Designing a nanobody against Frankiaceae thioredoxin

A tryptophan in a loop, followed by a cysteine and two prolines, is the landmark of this site on thioredoxin, a small redox protein, here from Frankiaceae.

Target sequence: MRHADDETFAQIVLGSPVPVLVDFHADWCPPCRLMRPILGQIAAELAGRLRVVEVDVDASPKTALAYGVLAMPTMVVVRDGTRMATMVGARSRRRLLEDLAAYL

Starting nanobody (VHH): QVQLQESGGGLVQAGGSLRLSCAASGYTYGIYMMGWYRQAPGKEREFVAAILSSRKTNYADSVKGRFTISRDNAKNTVYLQMNSLKPEDTAVYYCAAALLFSNGVYVYWGQGTQVTVSS

The predicted pose of the binder on its target:
Amino acid sequence: MRHADDETFAQIVLGSPVPVLVDFHADWCPPCRLMRPILGQIAAELAGRLRVVEVDVDASPKTALAYGVLAMPTMVVVRDGTRMATMVGARSRRRLLEDLAAYL
Amino acid sequence: QVQLQESGGGLVQAGGSLRLSCAASGYTYGIYMMGWYRQAPGKEREFVAAILSSRKTNYADSVKGRFTISRDNAKNTVYLQMNSLKPEDTAVYYCAAALLFSNGVYVYWGQGTQVTVSS
């Protein structure tokens, strides 16, 4: 998995040649920590078809504000610079893959 | 619904101290985290400090050793003791509360209180 912040988000996410799954999280957020191994598995499984990126909302307030993040984890699918989907809350690997299928 | 009210801001000389308070009211049963963020003119809001219901704390590097967060669960109130204040600490300070539900957290914000540190 890759990390983006307010300085690198445009290059890593908006400039991606493939769809990007962006995970907005915070260190103090227990459900966010549950997603980390799942997101790592998905990043490996879908390498070349999907880029998985973490954004820490406390370290990257501009990006968090731009995406209106009010709850965590919030996962957003971005393709060609456009928000395609927003998923709020932790979910199983199976459910997350189902939610991502339309964008692969 | 959770309402948050900050107090304790003001004008202080560099090297001085202030104590901020944030009282939570309304539906407070699910509050997992309370914390402080700040926003200086022309800058984005940044994390300052957080305290969990377990009383575990986390601080931004820029305030470690100078700021202390604490809570009074009976009053549903969080405090930020700010010592050794610097002009760069000048900002609007916002209280935040995160309510834990089964698969995530939802964050509520206060209206903010101004802290101004003069040289």

Residues are numbered sequentially along each chain, not by an antibody scheme. Every structure and outcome here is a prediction, with no measured affinity behind it.

In the starting model, the binder's CDR1 and CDR3 loops meet the target's Trp28 to Pro31 stretch. CDR3 also hydrogen-bonds, backbone to backbone, with target Leu70, Met72 and Ala90, while the framework reaches target Asp58 and Lys62. Each mutant is made from and compared with the template, the best design so far.

1. What happens when the binder's Tyr106, in CDR3, changes to Asn? The mutation is predicted to be deleterious. The tyrosine lies against target loop residues Leu70 and Ala71, whereas the mutant cannot be placed reliably on the target. A short polar side chain may cover this nonpolar patch poorly.

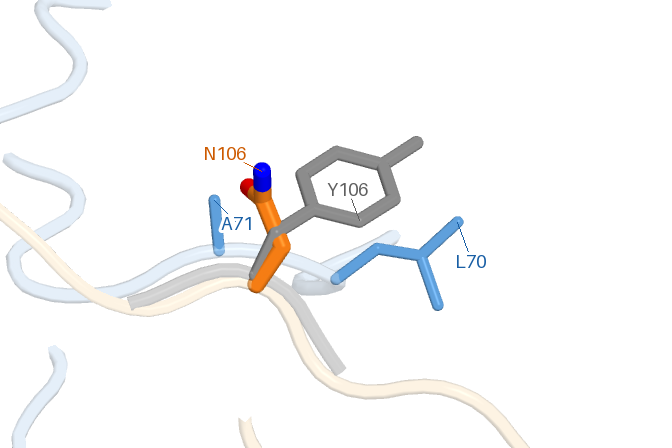
Binder Tyr106 (gray) to Asn (orange), with target Leu70 and Ala71 in blue. Only one of the repeated predictions is pictured each time, with dashes for its possible hydrogen bonds; some don't hold up in repeat predictions, and the text doesn't count them.

2. How does Met33 to Phe fare in the binder's CDR1? It is predicted to be deleterious. Methionine rests against target Trp28. The phenylalanine mutant has no dependable modelled position, so its contacts cannot explain the loss.

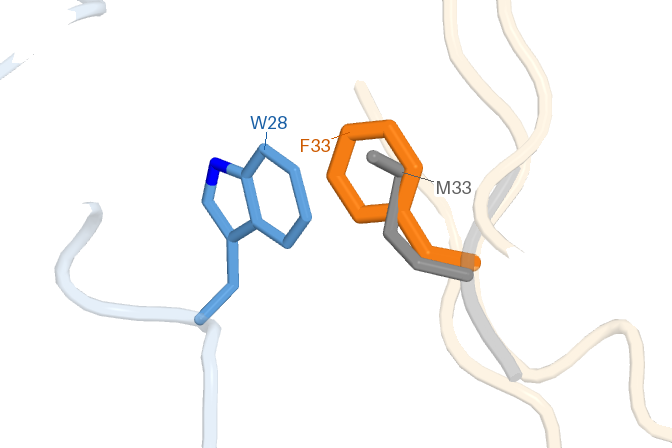
Met33 to Phe, beside target Trp28.

3. What about Asn103 to Leu, in CDR3? The predicted effect is deleterious. The binder's asparagine sits against target Gly89 and Ala90, with a backbone hydrogen bond to the latter. Leucine could in principle keep that bond, but the mutant's placement is uncertain and the cause unclear.

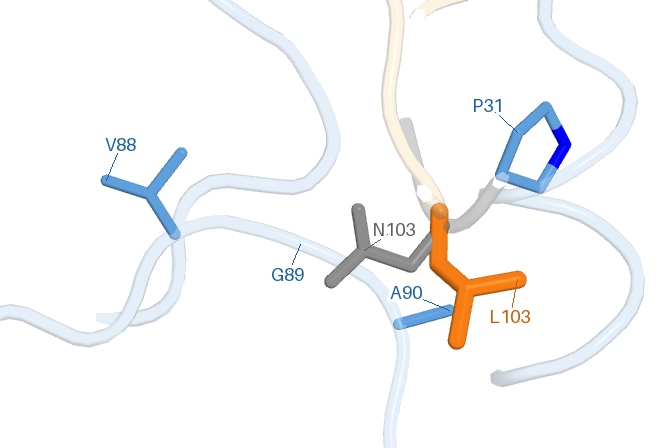
Asn103 to Leu, with target Pro31, Val88, Gly89 and Ala90.

4. Does changing CDR3's Val105 to Leu matter? Yes, it is predicted to be deleterious. Valine nestles among target Trp28, Cys29 and Met72 and bonds to the Met72 backbone. With leucine no convincing complex emerges, perhaps because the longer side chain needs more room than this spot offers.

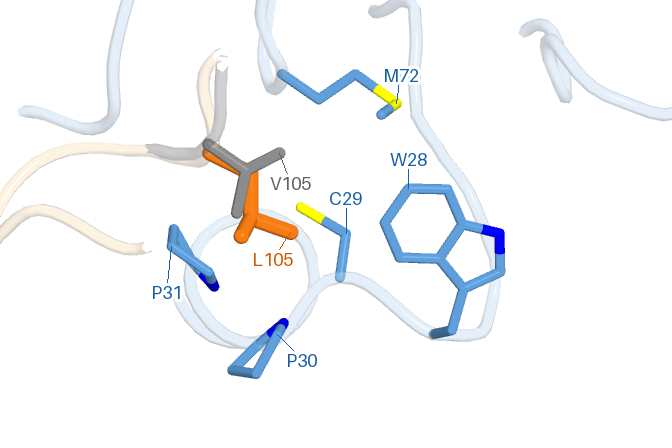
Val105 to Leu, among target Trp28, Cys29, Pro30, Pro31 and Met72.

5. What follows from the binder mutation Tyr106 to Asp? A strongly deleterious effect is predicted. The ring that covered target Leu70 and Ala71 is gone, and the mutant has no reliable placement. Aspartate is as short as asparagine, and its negative charge may add a further cost here.

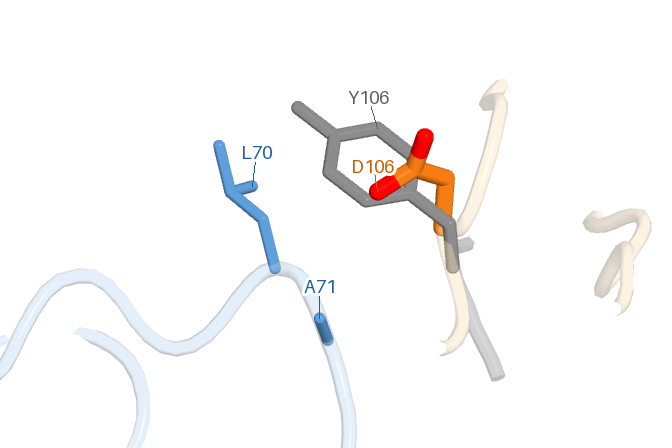
Tyr106 to Asp, laid onto the template's pose, with target Leu70 and Ala71.

6. What does Gly104 to Tyr do in CDR3? It is predicted to be strongly beneficial, and this mutant becomes the template. Glycine only grazes target Pro31, Met72 and Pro73, while tyrosine reaches Val88 on a target strand. Binder Leu100 also gains contact with target Pro30, and binder Val105 with target Pro31. The ring probably fills vacant space and helps seat the whole loop.

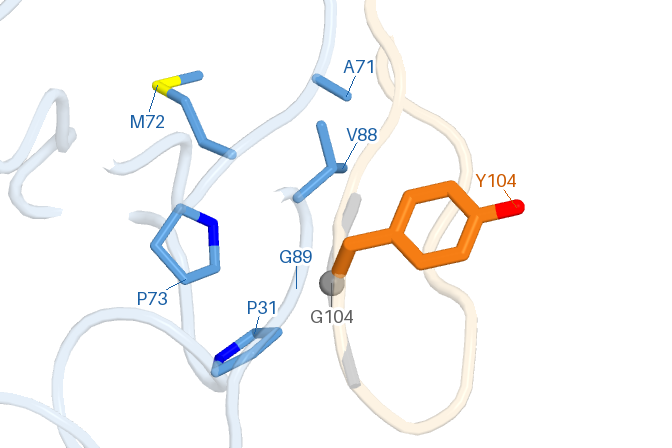
Gly104 to Tyr, with target Pro31, Met72, Pro73 and Val88.

7. How does the binder respond to Val105 to Tyr? The change is predicted to be strongly deleterious. Valine now touches target Trp28, Cys29, Pro31 and Met72, and the mutant finds no trustworthy fit. In such close quarters a ring would probably push the bonded backbones apart.

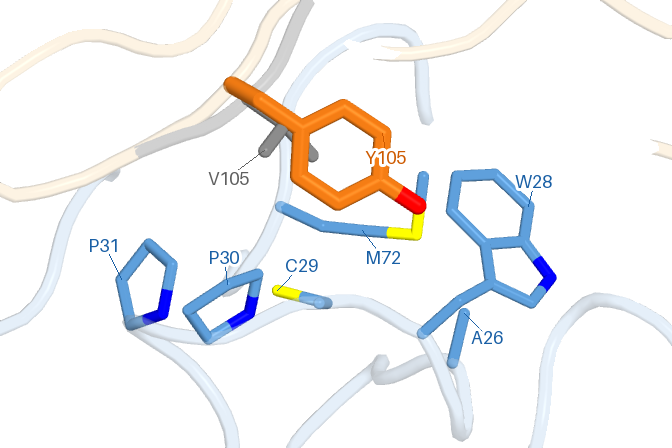
Val105 to Tyr, among target Trp28, Cys29, Pro31 and Met72.

8. And if the binder's Tyr104 goes to Leu? That is predicted to be strongly deleterious. Leucine meets target Gly89 instead of Val88. Meanwhile binder Asn103 loses target Gly89, and binder Val107 loses a contact with target Trp28, suggesting that position 104 influences how its neighbours sit.

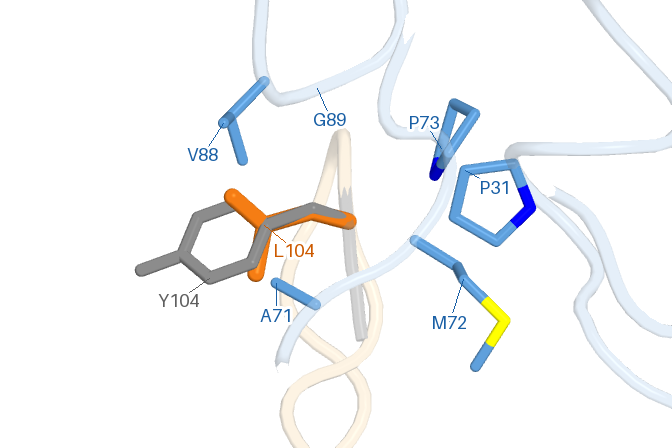
Tyr104 to Leu, near target Val88 and Gly89.

9. What is the effect of Leu100 to Tyr, in CDR3? Strongly deleterious, by prediction. Both side chains lie against target Pro30 and Pro31, in a helix, so the contacts do not explain the difference. Leucine's shape may simply match the proline rings better.

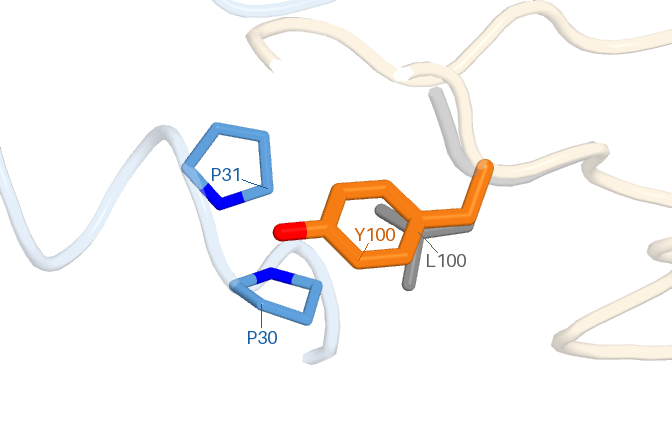
Leu100 to Tyr, beside target Pro30 and Pro31.

10. Does the binder mutation Asn103 to Ser make a difference? It is predicted to be neutral, and the template keeps asparagine. Serine retains contact with target Gly89 and Ala90 and the backbone bond to Ala90. It lacks the side-chain hydrogen bond that asparagine makes to Ala90 in this template, so that extra bond seems dispensable.

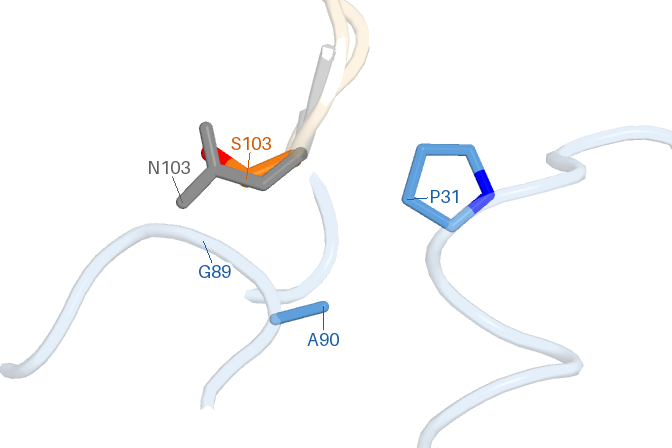
Asn103 to Ser, with target Pro31, Gly89 and Ala90.

11. What of Asn103 to Phe at the same binder position? On this template it is predicted to be strongly deleterious. Asparagine's fit against target Gly89 and Ala90 gives way to an uncertain complex, which leaves no firm contacts to explain the result.

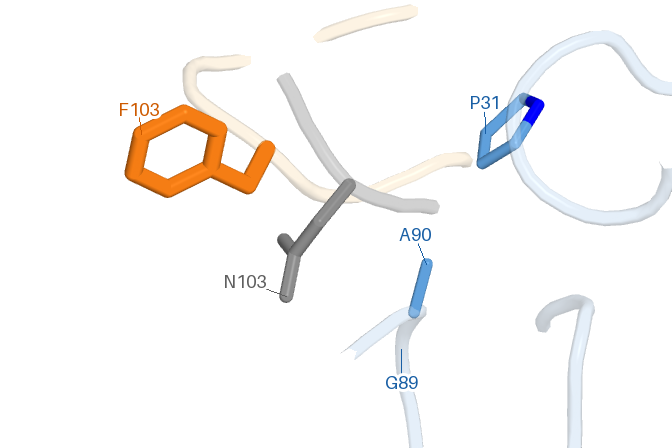
Asn103 to Phe, laid onto the template's pose, with target Pro31, Gly89 and Ala90.

12. Where does Tyr106 to Arg leave the binder? The mutation is predicted to be beneficial and is carried forward. Tyrosine touches target Leu70 and Ala71, and arginine only Leu70, so the gain is not evident from packing. Its long stem may preserve cover that asparagine and aspartate cannot, while its charged tip stays within reach of water.

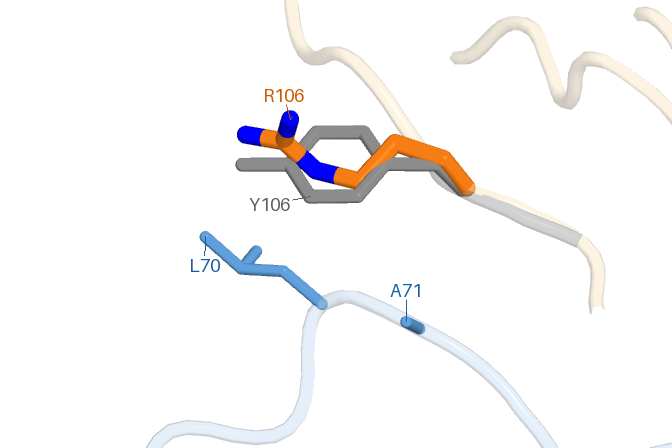
Tyr106 to Arg, beside target Leu70 and Ala71.

13. How does the binder do with Leu100 to His? The prediction is a deleterious change. Histidine keeps leucine's contacts with target Pro30 and Pro31. Like tyrosine, though, it is flat and partly polar, which may suit these nonpolar rings less well.

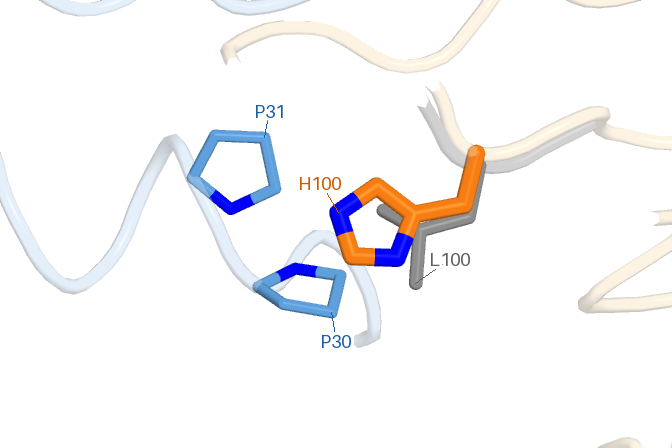
Leu100 to His, beside target Pro30 and Pro31.

14. What comes of Val105 to Trp in CDR3? It is predicted to be strongly deleterious. Valine's niche among target Trp28, Cys29, Pro31 and Met72 must take the largest side chain, and no credible complex results. With leucine costly and both aromatics costlier, a size limit seems likely.

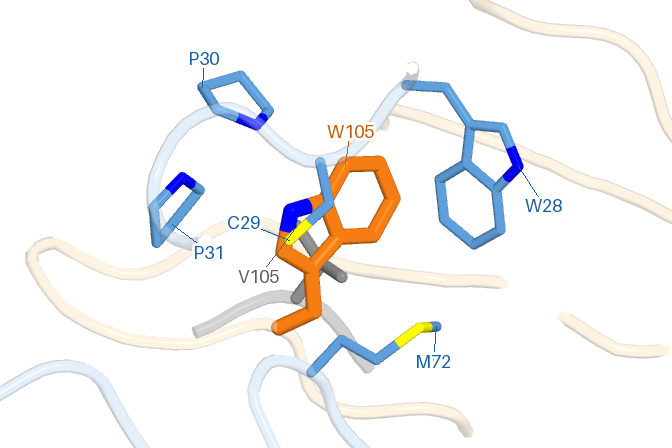
Val105 to Trp, among target Trp28, Cys29, Pro31 and Met72.

15. What if CDR1's Tyr32 changes to Ser? A deleterious outcome is predicted. Tyrosine leans on target Trp28 and Pro30, while serine makes no lasting contact. Binder Leu52 picks up a contact with target Trp28, apparently too little to replace the ring.

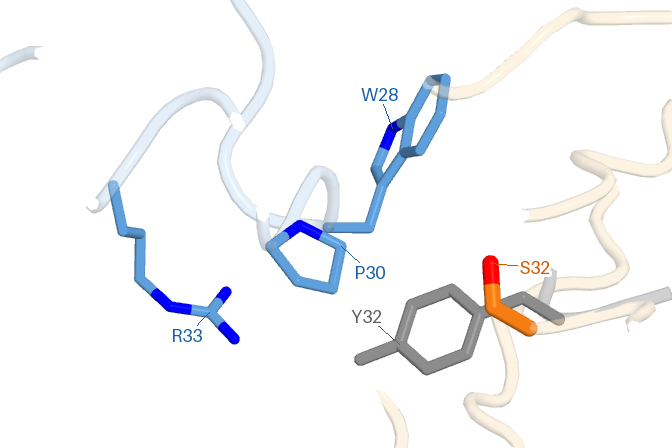
Tyr32 to Ser, with target Trp28, Pro30 and Arg33.

16. How does the binder mutation Tyr104 to Ile turn out? It is predicted to be deleterious. In this template's model tyrosine only brushes the target, whereas isoleucine settles against target Ala71 and Val88. Yet binder Asn103 loses its packing with target Gly89, and binder Val105 with target Met72. As with leucine, the neighbours seem to pay the price.

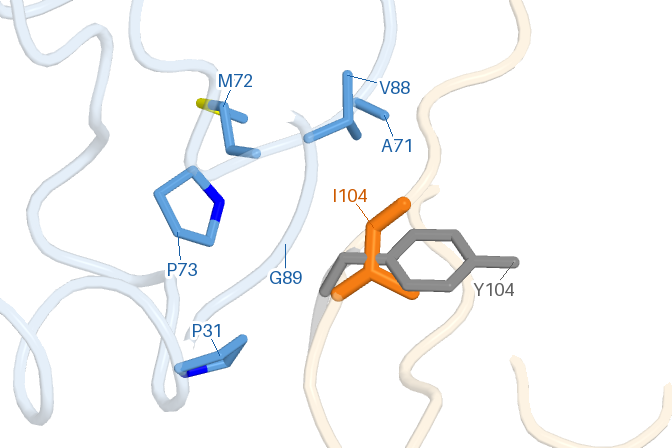
Tyr104 to Ile, with target Ala71, Met72, Val88 and Gly89.

17. What does Asn103 to Phe do now that the binder carries Arg106? Here it is predicted to be neutral, so asparagine stays. Phenylalanine keeps the packing and backbone bond with target Ala90, giving up target Gly89 and the side-chain bond. The contrast with mutant 11 suggests that tolerance depends on the rest of the loop, though the contacts do not show how.

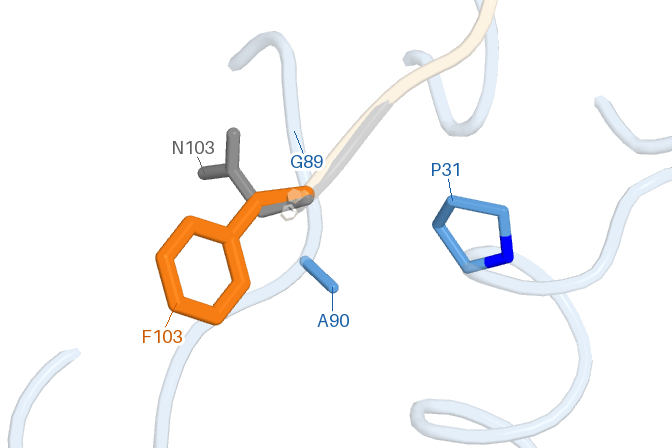
Asn103 to Phe, with target Pro31, Gly89 and Ala90.

18. What results from Leu100 to Ala in CDR3? The mutation is predicted to be strongly deleterious. Alanine loses leucine's hold on target Pro30 and Pro31, probably for lack of reach. Binder Tyr32 gains a hydrogen bond to the target's Trp28 backbone, and binder Tyr104 a contact with target Ala71, but these do not make up the loss.

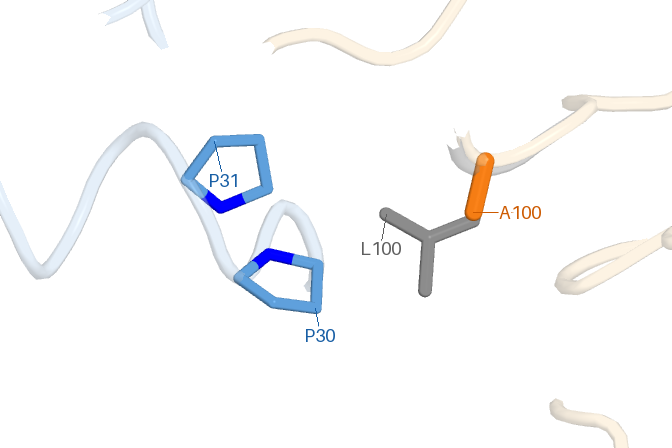
Leu100 to Ala, beside target Pro30 and Pro31.

19. How does Met33 to Tyr fare in CDR1? It is predicted to be beneficial and joins the template. Both side chains rest against target Trp28, so the contacts alone give no reason. Since phenylalanine was unfavourable on the starting design, a ring is not sufficient explanation: the hydroxyl, the altered CDR3, or both may matter.

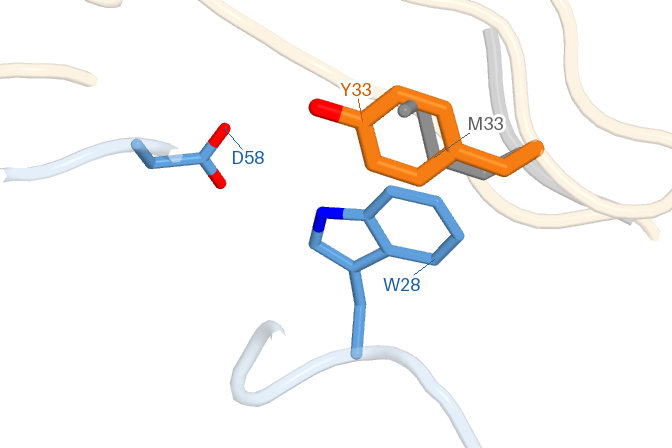
Met33 to Tyr, with target Trp28 and Asp58.

The best design overall combines Met33 to Tyr, Gly104 to Tyr and Tyr106 to Arg. Together they are predicted to be strongly beneficial relative to the start, and the interface is modelled with confidence.

Final sequence: QVQLQESGGGLVQAGGSLRLSCAASGYTYGIYYMGWYRQAPGKEREFVAAILSSRKTNYADSVKGRFTISRDNAKNTVYLQMNSLKPEDTAVYYCAAALLFSNYVRVYWGQGTQVTVSS

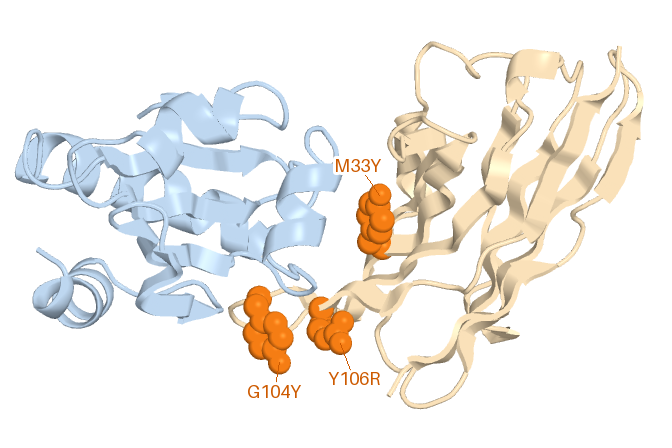
The whole final complex, with the target pale blue, the binder pale orange and the side chains that differ from the start as orange spheres.

What, then, does this target want from a binder? The predictions favor a CDR3 whose backbone bonds to target Ala90, Met72 and Leu70 through binder positions 103, 105 and 107. Target Trp28 is surrounded by binder Tyr32, Tyr33, Ala98, Val105 and Val107. In the framework, Tyr37 hydrogen-bonds to target Asp58, and Glu44 forms a salt bridge with target Lys62 while lying near the like-charged target Asp6, though no mutant tests either position.

Among binder side chains, the predictions favor compact valine at 105, nonpolar leucine at 100 against the target's prolines, and tyrosine at 32, 33 and 104. At 106 they favor long arginine, which in the final model also hydrogen-bonds to the target's Leu70 backbone. Position 103 accepts asparagine or serine, while bulky nonpolar residues there are risky. They argue against enlarging 105, placing a ring or alanine at 100, swapping the ring at 104 for leucine or isoleucine, and putting short polar residues at 32 or 106.